# Designing a minibinder for a winged helix-turn-helix regulator

The target is a winged helix-turn-helix transcriptional regulator from Zhenhengia.

Target sequence: MTLAIQIFKALSDETRVTILLLLAQQNVCAKGISKRLNISEAAVSQHIKILKEAGIIIGYKQGYRVHYSVNEDTLNTLITFINDLKVSVSSVKDTSCPMRENCPKTCCHLKTQGGE

Starting binder: GIVEKNIKILEENEFDSPDDFAAIMEELDRLLPSSPEFVDQFRALNDEAYDILERAADNYDGSEIDREYDRQKKPVFDKMRDLILKFLRAQ

Here is the predicted structure of the unmutated complex.
């Protein structure tokens, strides 16, 4: 499973996206997140674990507290994935059908429309 | 003063979070000399409290997470409170 899929799975939850947006503004501890989102610290810990395992946030100790920050390298991974996908889509041609010689129908007639 | 204030806070309040103890320790570090031994003992308990929170989130779902966290944290929070109270009462 690619790293991008793990990131998308982790961000497919409204609460986790909200946590990420909060951390984009400032580094906070779990109690700070709990108060801002009005959910229990145990619920915050569950979401934090998912975000950490996907590499989206980093935990670090500051004094007696654990604080969290956004991992910019992970954001860059998503940007690269999306950019690569966009490039691939721009390069799609109708003549690229893998079923061309084995297709029971000639439904891909548009393959001769495209230039280079 | 600061000693009497924090004794009262610790005796009169039920803490929900390791960060409540951390706030007290941050104030004590600013205002009182403390031994590395006391700080190390607190850090060990504080790490244990965070581990309990993580395990509750790992092993339970829904409202059971909160109930199990509350149940499991009590002995550790009692030890954290007693450790800080012992330090403060020796001042």
């Amino acid at each position: 499973m690619t790293l991008a899929i793990q990131i998308f799975k982790a961000l497919s939850d409204e609460t986790r996206v909200t946590i990420l947006l909060l951390l984009a503004q400032q580094n906070v501890c779990a109690k700070g997140i709990s108060k801002r989102l009005n959910i229990s610290e145990a619920a915050v810990s569950q979401h934090i674990k998912i975000l950490k395992e996907a590499g989206i946030i980093i935990g670090y100790k500051q004094g007696y507290r654990v604080h969290y920050s956004v991992n910019e390298d992970t954001l860059n991974t998503l940007i690269t994935f999306i950019n690569d996908l966009k490039v691939s889509v721009s390069s799609v041609k109708d003549t690229s059908c893998p079923m061309r010689e084995n297709c029971p129908k000639t439904c891909c007639h548009l393959k001769t429309q495209g230039g280079e | 003063g600061i000693v009497e204030k924090n004794i009262k806070i610790l005796e009169e309040n039920e803490f929900d979070s390791p960060d409540d103890f951390a706030a007290i320790m941050e104030e004590l570090d600013r205002l009182l000399p403390s031994s590395p031994e006391f700080v190390d003992q607190f850090r060990a308990l504080n790490d244990e409290a965070y581990d309990i929170l993580e395990r509750a989130a790992d092993n339970y779902d829904g409202s059971e997470i909160d109930r199990e966290y509350d149940r499991q944290k009590k002995p550790v929070f009692d030890k954290m409170r007693d450790l800080i109270l012992k330090f403060l009462r020796a001042q």

All structures and effects described here are computed predictions about the binding interface, not measurements.

## The helices facing the target's Tyr64 and Arg65

What happens when the binder's Ala23 goes to Asp, Arg43 to Met and Asp61 to Asn?

Prediction: The mutant ranks about level with the starting design, which remains the baseline. Asp23, in helix 2, gains a salt bridge to the target's Arg65. Met43, in helix 3, rests against the target's Lys61 and Tyr64 but lacks arginine's hydrogen bond to the Gly63 backbone. Loop residue Asn61 makes no lasting contact. Gains and losses may cancel.

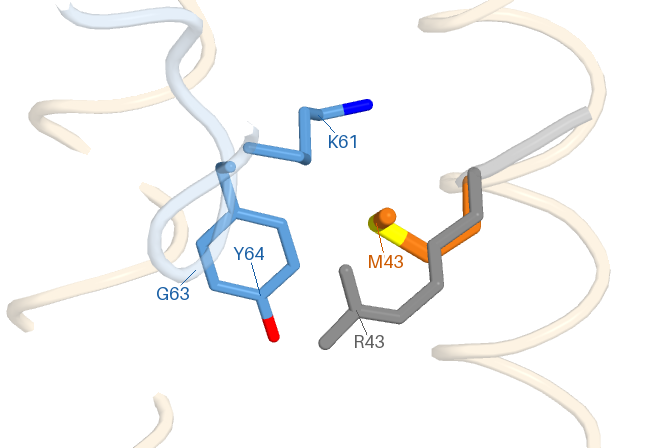
Arg43 to Met near the target's Lys61, Gly63 and Tyr64, with the old side chain gray, the new one orange and target residues blue. Here and below, any dashes link polar atoms that lie close in one sampled model; the description keeps to bonds found in a majority of the models.

How does the binder fare with Asp19 to Ser, Asp20 to Pro and Glu54 to Arg?

Prediction: It is expected to be a far weaker binder, with no reliable placement on the target. In the baseline, both helix 2 aspartates meet the target's Lys31, Asp20 through a salt bridge, while Glu54 only grazes the surface. Removing negative charge beside that lysine is a plausible cause.

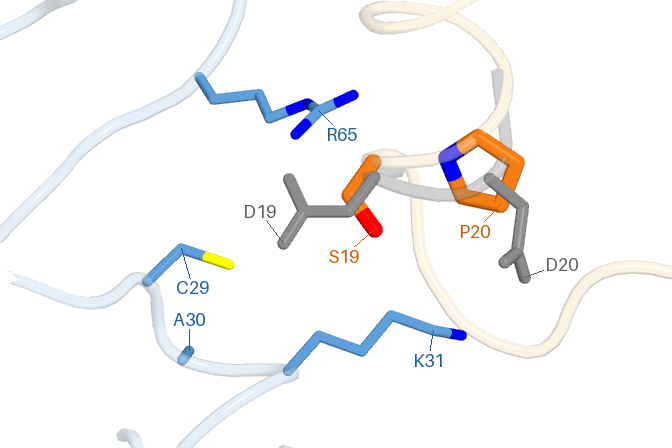
Asp19 to Ser and Asp20 to Pro beside the target's Cys29, Ala30, Lys31 and Arg65.

What about Met25 to Tyr, Glu26 to Arg and Arg43 to Ser?

Prediction: The calculation strongly disfavors this mutant and cannot settle on a bound arrangement. Glu26 pairs with the target's Arg65 in the baseline, so reversing its charge probably brings repulsion. The other replacements alter side chains that enclose the target's Tyr64.

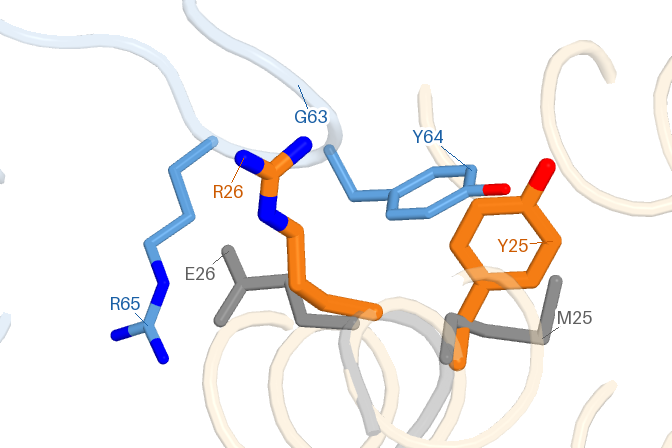
Glu26 to Arg and Met25 to Tyr, overlaid on the earlier pose, near the target's Gly63, Tyr64 and Arg65.

What follows from Ala22 to Asp, Glu26 to Phe and Phe42 to Tyr?

Prediction: These replacements are predicted to destabilize the complex severely, leaving its geometry uncertain. Phenylalanine cannot keep Glu26's salt bridge to the target's Arg65. Ala22 and Phe42 offer nonpolar surface to the target's Tyr64, where an added carboxylate or hydroxyl may be costly to bury.

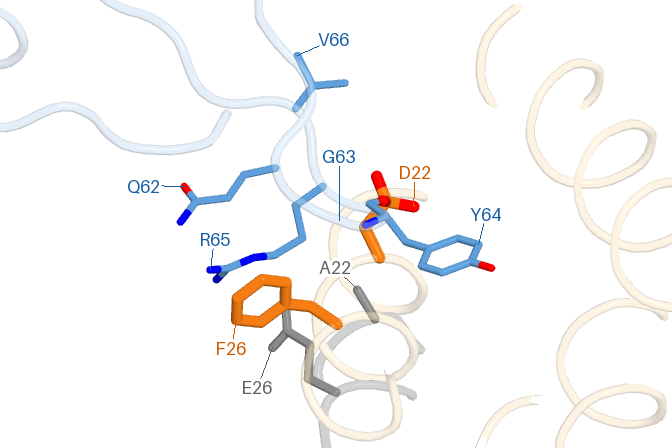
Glu26 to Phe and Ala22 to Asp alongside the target's Gln62 through Val66.

How do Val39 to Phe, Arg43 to Glu and Glu54 to Asp, all in helix 3, affect the design?

Prediction: The mutant ranks lower and has no dependable pose. Val39 and Arg43 both lie against the target's Tyr64 in the baseline. A bulky ring or a negative charge might disturb that fit, though neither is tested alone.

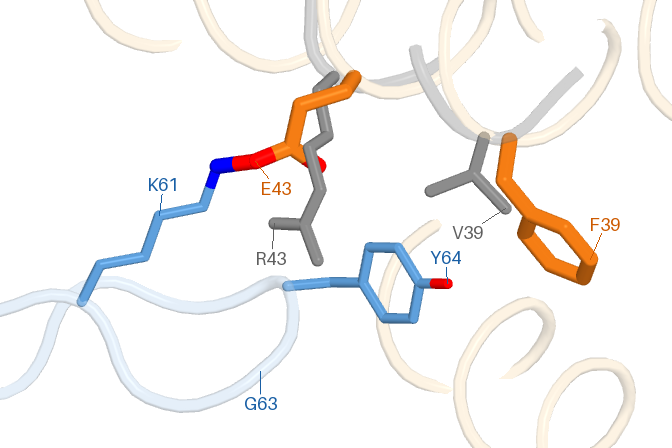
Arg43 to Glu and Val39 to Phe by the target's Lys61, Gly63 and Tyr64.

And Asp20 to Glu, Asp29 to Glu and Leu53 to Ala?

Prediction: This combination is predicted to diminish binding, and its position on the target is unclear. The acidic replacements keep their charge but lengthen side chains that meet the target's Lys31 and Tyr64. Alanine probably cannot cover the target's Ala42 and Ser45 as Leu53 does from helix 3.

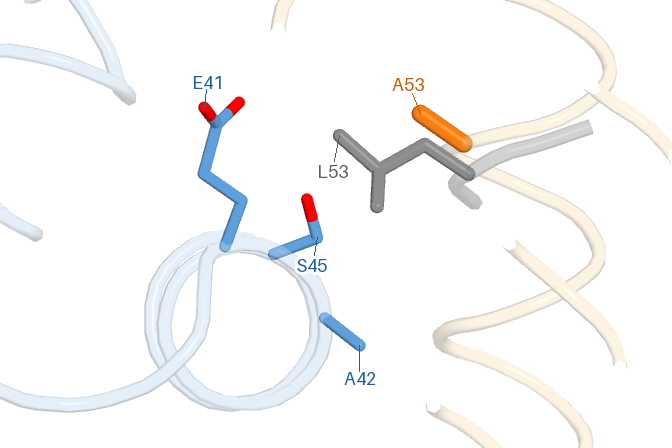
Leu53 to Ala opposite the target's Glu41, Ala42 and Ser45.

## Charged pairs and the edge at helix 4

What is the effect of Ala23 to Asp, Arg30 to Glu and Ile65 to Ala?

Prediction: The mutant is expected to be a stronger binder and becomes the baseline, carrying all three replacements forward. Where Ala23 hardly reached the target's Arg65, Asp23 forms salt bridges with both it and Lys31. Position 30 has no lasting contact either way. Ala65, in helix 4, gives up isoleucine's packing on the target's Ala42 and Gln46, while the binder's Tyr60 settles against Ala42.

Elsewhere, the binder's Asp19 pairs with the target's Arg65, and Leu32 meets the target's Tyr64 as Asp29 leaves it. Better charge matching may help, but Asp23 also appeared in a mutant that ranked level, so it cannot take sole credit.

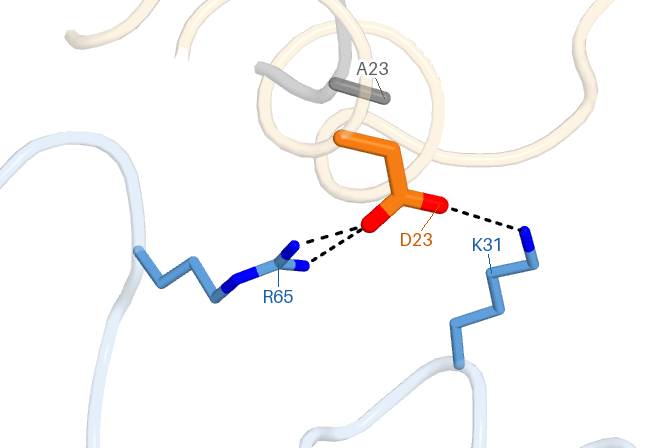
Ala23 to Asp with the target's Lys31 and Arg65.

Where do Asp23 to Asn, Met25 to Lys and Tyr69 to His leave the design?

Prediction: It ranks far lower, with no trustworthy bound structure. Asparagine lacks the charge for Asp23's salt bridges, and lysine puts a charge where Met25 touches the target's Tyr64. Histidine may be too short to keep Tyr69's hydrogen bond to the target's Glu41.

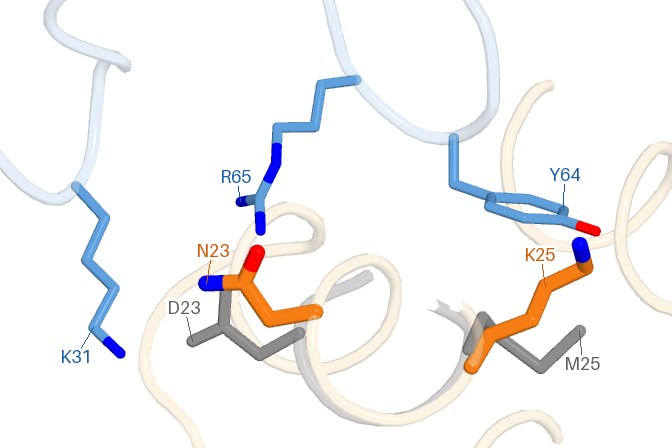
Asp23 to Asn and Met25 to Lys, overlaid on the earlier pose, near the target's Lys31, Tyr64 and Arg65.

What do Glu27 to Asp, Arg43 to Leu and Asp58 to Ala do?

Prediction: Binding is predicted to stay much the same, and the baseline stands. Leu43 keeps contact with the target's Tyr64 without arginine's hydrogen bond to Gly63. Ala58 loses the salt bridge to the target's Lys49, and position 27 stays out of contact. Both polar links seem dispensable, perhaps because water competes for them.

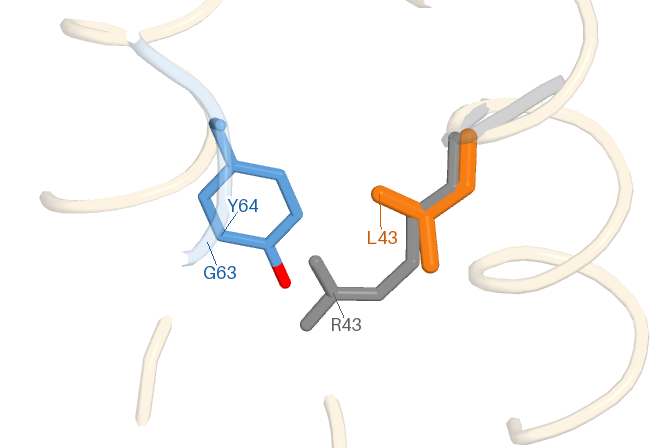
Arg43 to Leu beside the target's Gly63 and Tyr64.

How does the complex respond to Pro18 to His, Arg43 to Phe and Asp66 to Leu?

Prediction: It is predicted to be greatly destabilized, and no convincing pose emerges. Leucine cannot accept the hydrogen bond that Asp66, in helix 4, takes from the target's Ser40. Phe43 might also crowd the target's Tyr64, whereas Pro18 had little contact to lose.

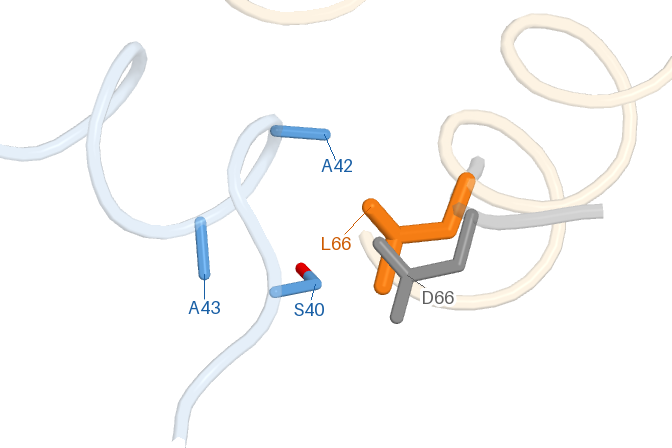
Asp66 to Leu, overlaid on the earlier pose, by the target's Ser40, Ala42 and Ala43.

## Around the target's Lys31 and Glu41

What comes of Ser17 to Tyr, Asp20 to Glu and Leu53 to Arg?

Prediction: The calculation has no real preference, so the baseline is kept. Loop residue Tyr17 hydrogen-bonds to the target's Ser34, where serine bonded to Glu41. Glu20 preserves the salt bridge to the target's Lys31. Arg53 trades leucine's packing on the target's Ala42 and Ser45 for a salt bridge to Glu41, apparently a fair exchange.

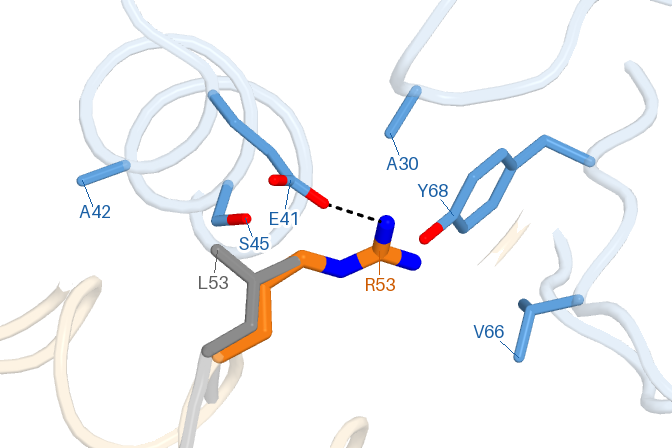
Leu53 to Arg near the target's Glu41, Ala42 and Ser45.

What if Asp16 goes to Glu, Asp20 to Tyr and Leu53 to Ala?

Prediction: A much weaker binder is expected. Tyr20 hydrogen-bonds to the target's Glu41 but forfeits the salt bridge to Lys31. Ala53 loses touch with the target, and position 16 remains marginal. The binder's Asp19 also loses its pairing with the target's Arg65. Both mutants containing Ala53 rank lower, suggesting that this position needs reach.

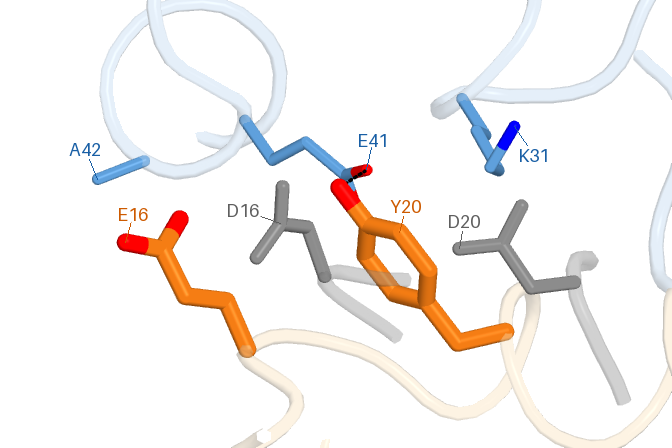
Asp20 to Tyr and Asp16 to Glu by the target's Lys31, Glu41 and Ala42.

How do Ser17 to Glu, Leu32 to Lys and Phe42 to Val compare with the baseline?

Prediction: They are heavily disfavored by the calculation, which finds no secure docking position. Glutamate could repel the target's Glu41, Ser17's hydrogen-bond partner. Lys32 and Val42 would probably make the pocket for the target's Tyr64 more polar and less snug.

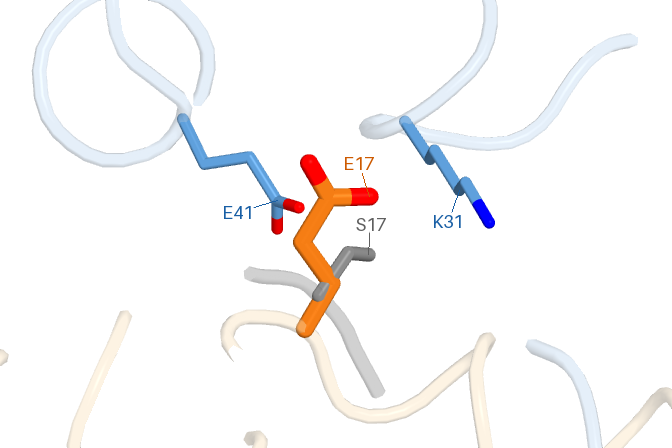
Ser17 to Glu with the target's Lys31 and Glu41.

## Helix 3 and the neighboring loop

What results from Arg43 to Met, Asp61 to Asn and Gln72 to Arg?

Prediction: The mutant is predicted to boost binding, and all three replacements enter the baseline. Met43 keeps the packing on the target's Tyr64 and drops the bond to Gly63, while positions 61 and 72 make no persistent contact. The binder's Asn46 gains a hydrogen bond to the target's Lys61, and Tyr50 gains one to the Tyr64 backbone while leaning on Arg65.

Helix 3 may sit better as a result. Met43 and Asn61 were part of the earlier mutant that matched the starting design, so the gain may depend on Arg72 or the changed background.

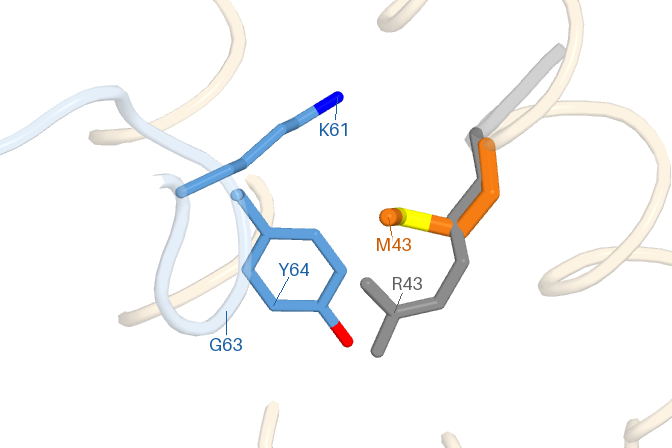
Arg43 to Met facing the target's Lys61, Gly63 and Tyr64.

What happens with Pro18 to Gly, Asn46 to Gln and Tyr60 to Glu?

Prediction: The mutant falls far down the ranking. Gln46 keeps the hydrogen bond to the target's Tyr64 backbone but loses the one to Lys61. In the loop, Tyr60 covered the target's Ala42, Ala43 and Gln46, whereas glutamate only brushes Gln46. Gly18 makes no contact and may loosen the start of helix 2.

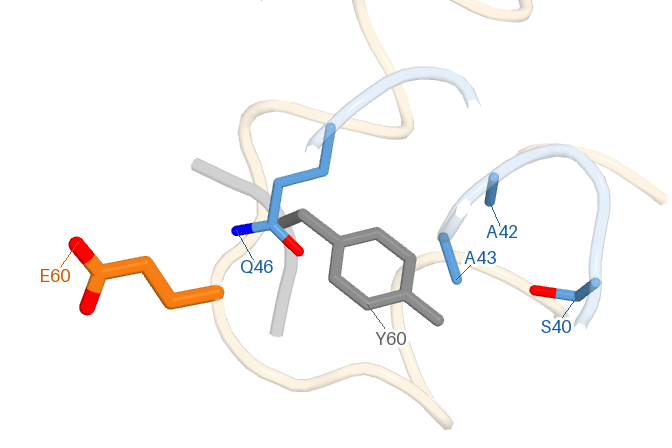
Tyr60 to Glu near the target's Ser40, Ala42, Ala43 and Gln46.

What about Ser17 to Asp, Ala22 to Phe and Tyr60 to Leu?

Prediction: These replacements are predicted to diminish binding sharply. Asp17 gains a salt bridge to the target's Lys31 but loses the hydrogen bond to Glu41, and the binder's Asp19 slips off the target's Cys29. Phe22 touches the target's Tyr64 and Arg65, as alanine did. Leu60 bonds to the target's Gln46 through its own backbone but loses tyrosine's packing, hinting that this patch suits a broad ring.

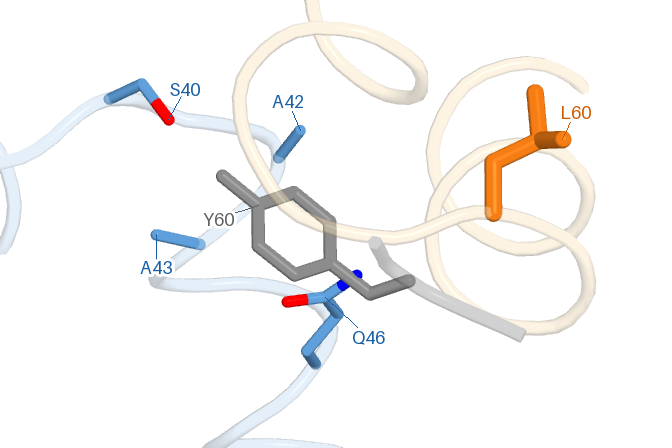
Tyr60 to Leu opposite the target's Ser40, Ala42, Ala43 and Gln46.

How does the design fare with Pro18 to Ala, Ala22 to Met and Glu54 to Gln?

Prediction: The calculation disfavors it by a wide margin. Ala18 makes no contact, Gln54 adds a hydrogen bond to the target's Ser45, and Met22 still meets the target's Tyr64 and Arg65. However, the binder's Asn46 loses its hydrogen bonds and Asp19 its salt bridge. Every mutant that enlarges Ala22 ranks far lower, so space there may be tight.

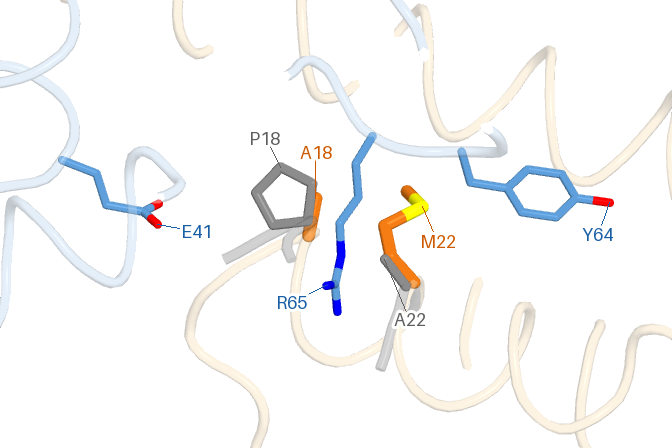
Ala22 to Met and Pro18 to Ala near the target's Glu41, Tyr64 and Arg65.

What is the effect of Pro18 to Ile, Glu37 to Asp and Asp58 to Ala?

Prediction: This mutant is predicted to stabilize the complex and becomes the baseline. Ile18 grazes the target's Tyr64, where proline grazed Glu41, and position 37 stays out of contact. Ala58 again gives up the salt bridge to the target's Lys49. The binder's Tyr50 shifts its hydrogen bond to the target's Val66 backbone, and Asp23 releases the target's Lys31. These contacts do not clearly explain the gain.

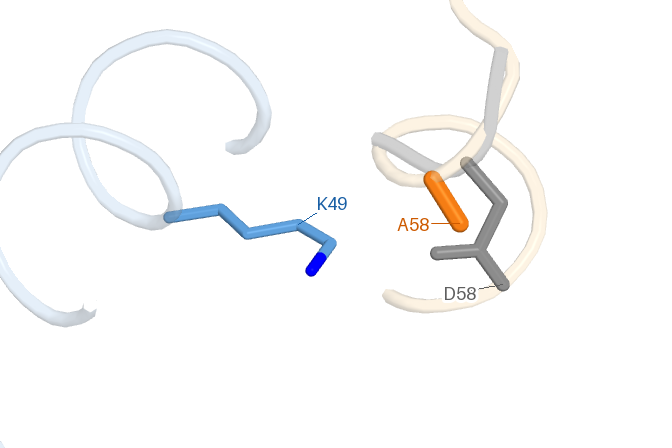
Asp58 to Ala beside the target's Lys49.

## The interface as a whole

The best design ranks far above the start and has a confidently predicted interface. It carries Pro18 to Ile, Ala23 to Asp, Arg30 to Glu, Glu37 to Asp, Arg43 to Met, Asp58 to Ala, Asp61 to Asn, Ile65 to Ala and Gln72 to Arg.

Final binder: GIVEKNIKILEENEFDSIDDFADIMEELDELLPSSPDFVDQFMALNDEAYDILERAAANYNGSEADREYDRRKKPVFDKMRDLILKFLRAQ

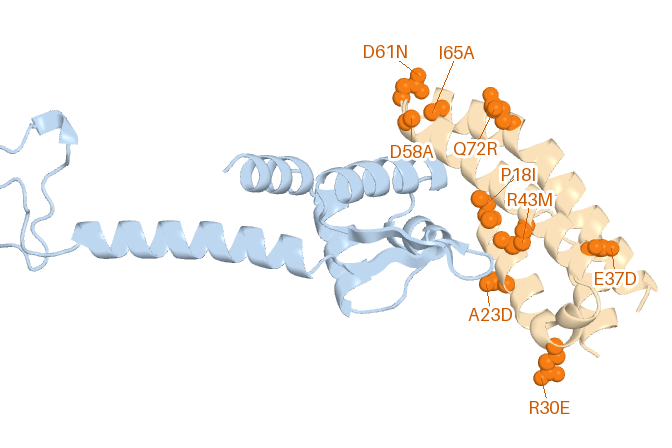
The final complex, with the target pale blue, the binder pale orange and side chains that differ from the start as orange spheres.

Because replacements always came in groups, lessons about single positions are inferences. The predictions favor a nonpolar pocket for the target's Tyr64, built from a small Ala22 together with Met25, Leu32, Phe42 and Met43. Beside it, they favor acidic side chains at binder positions 19, 20, 23 and 26, facing the target's Lys31 and Arg65.

Along helix 3, the binder's Asn46, Asp47 and Tyr50 hold the target's Lys61 and the stretch from Tyr64 to Val66. Against the target's Ser40 to Gln46, the calculations favor a long side chain at binder position 53, the ring of Tyr60, and hydrogen bonding from Ser17 and Asp66. The salt bridge to the target's Lys49 appears optional.

The predictions argue against stripping or reversing the negative charge on helix 2, enlarging Ala22, adding charge to the pocket for the target's Tyr64, and shrinking the binder's Leu53 or Tyr60.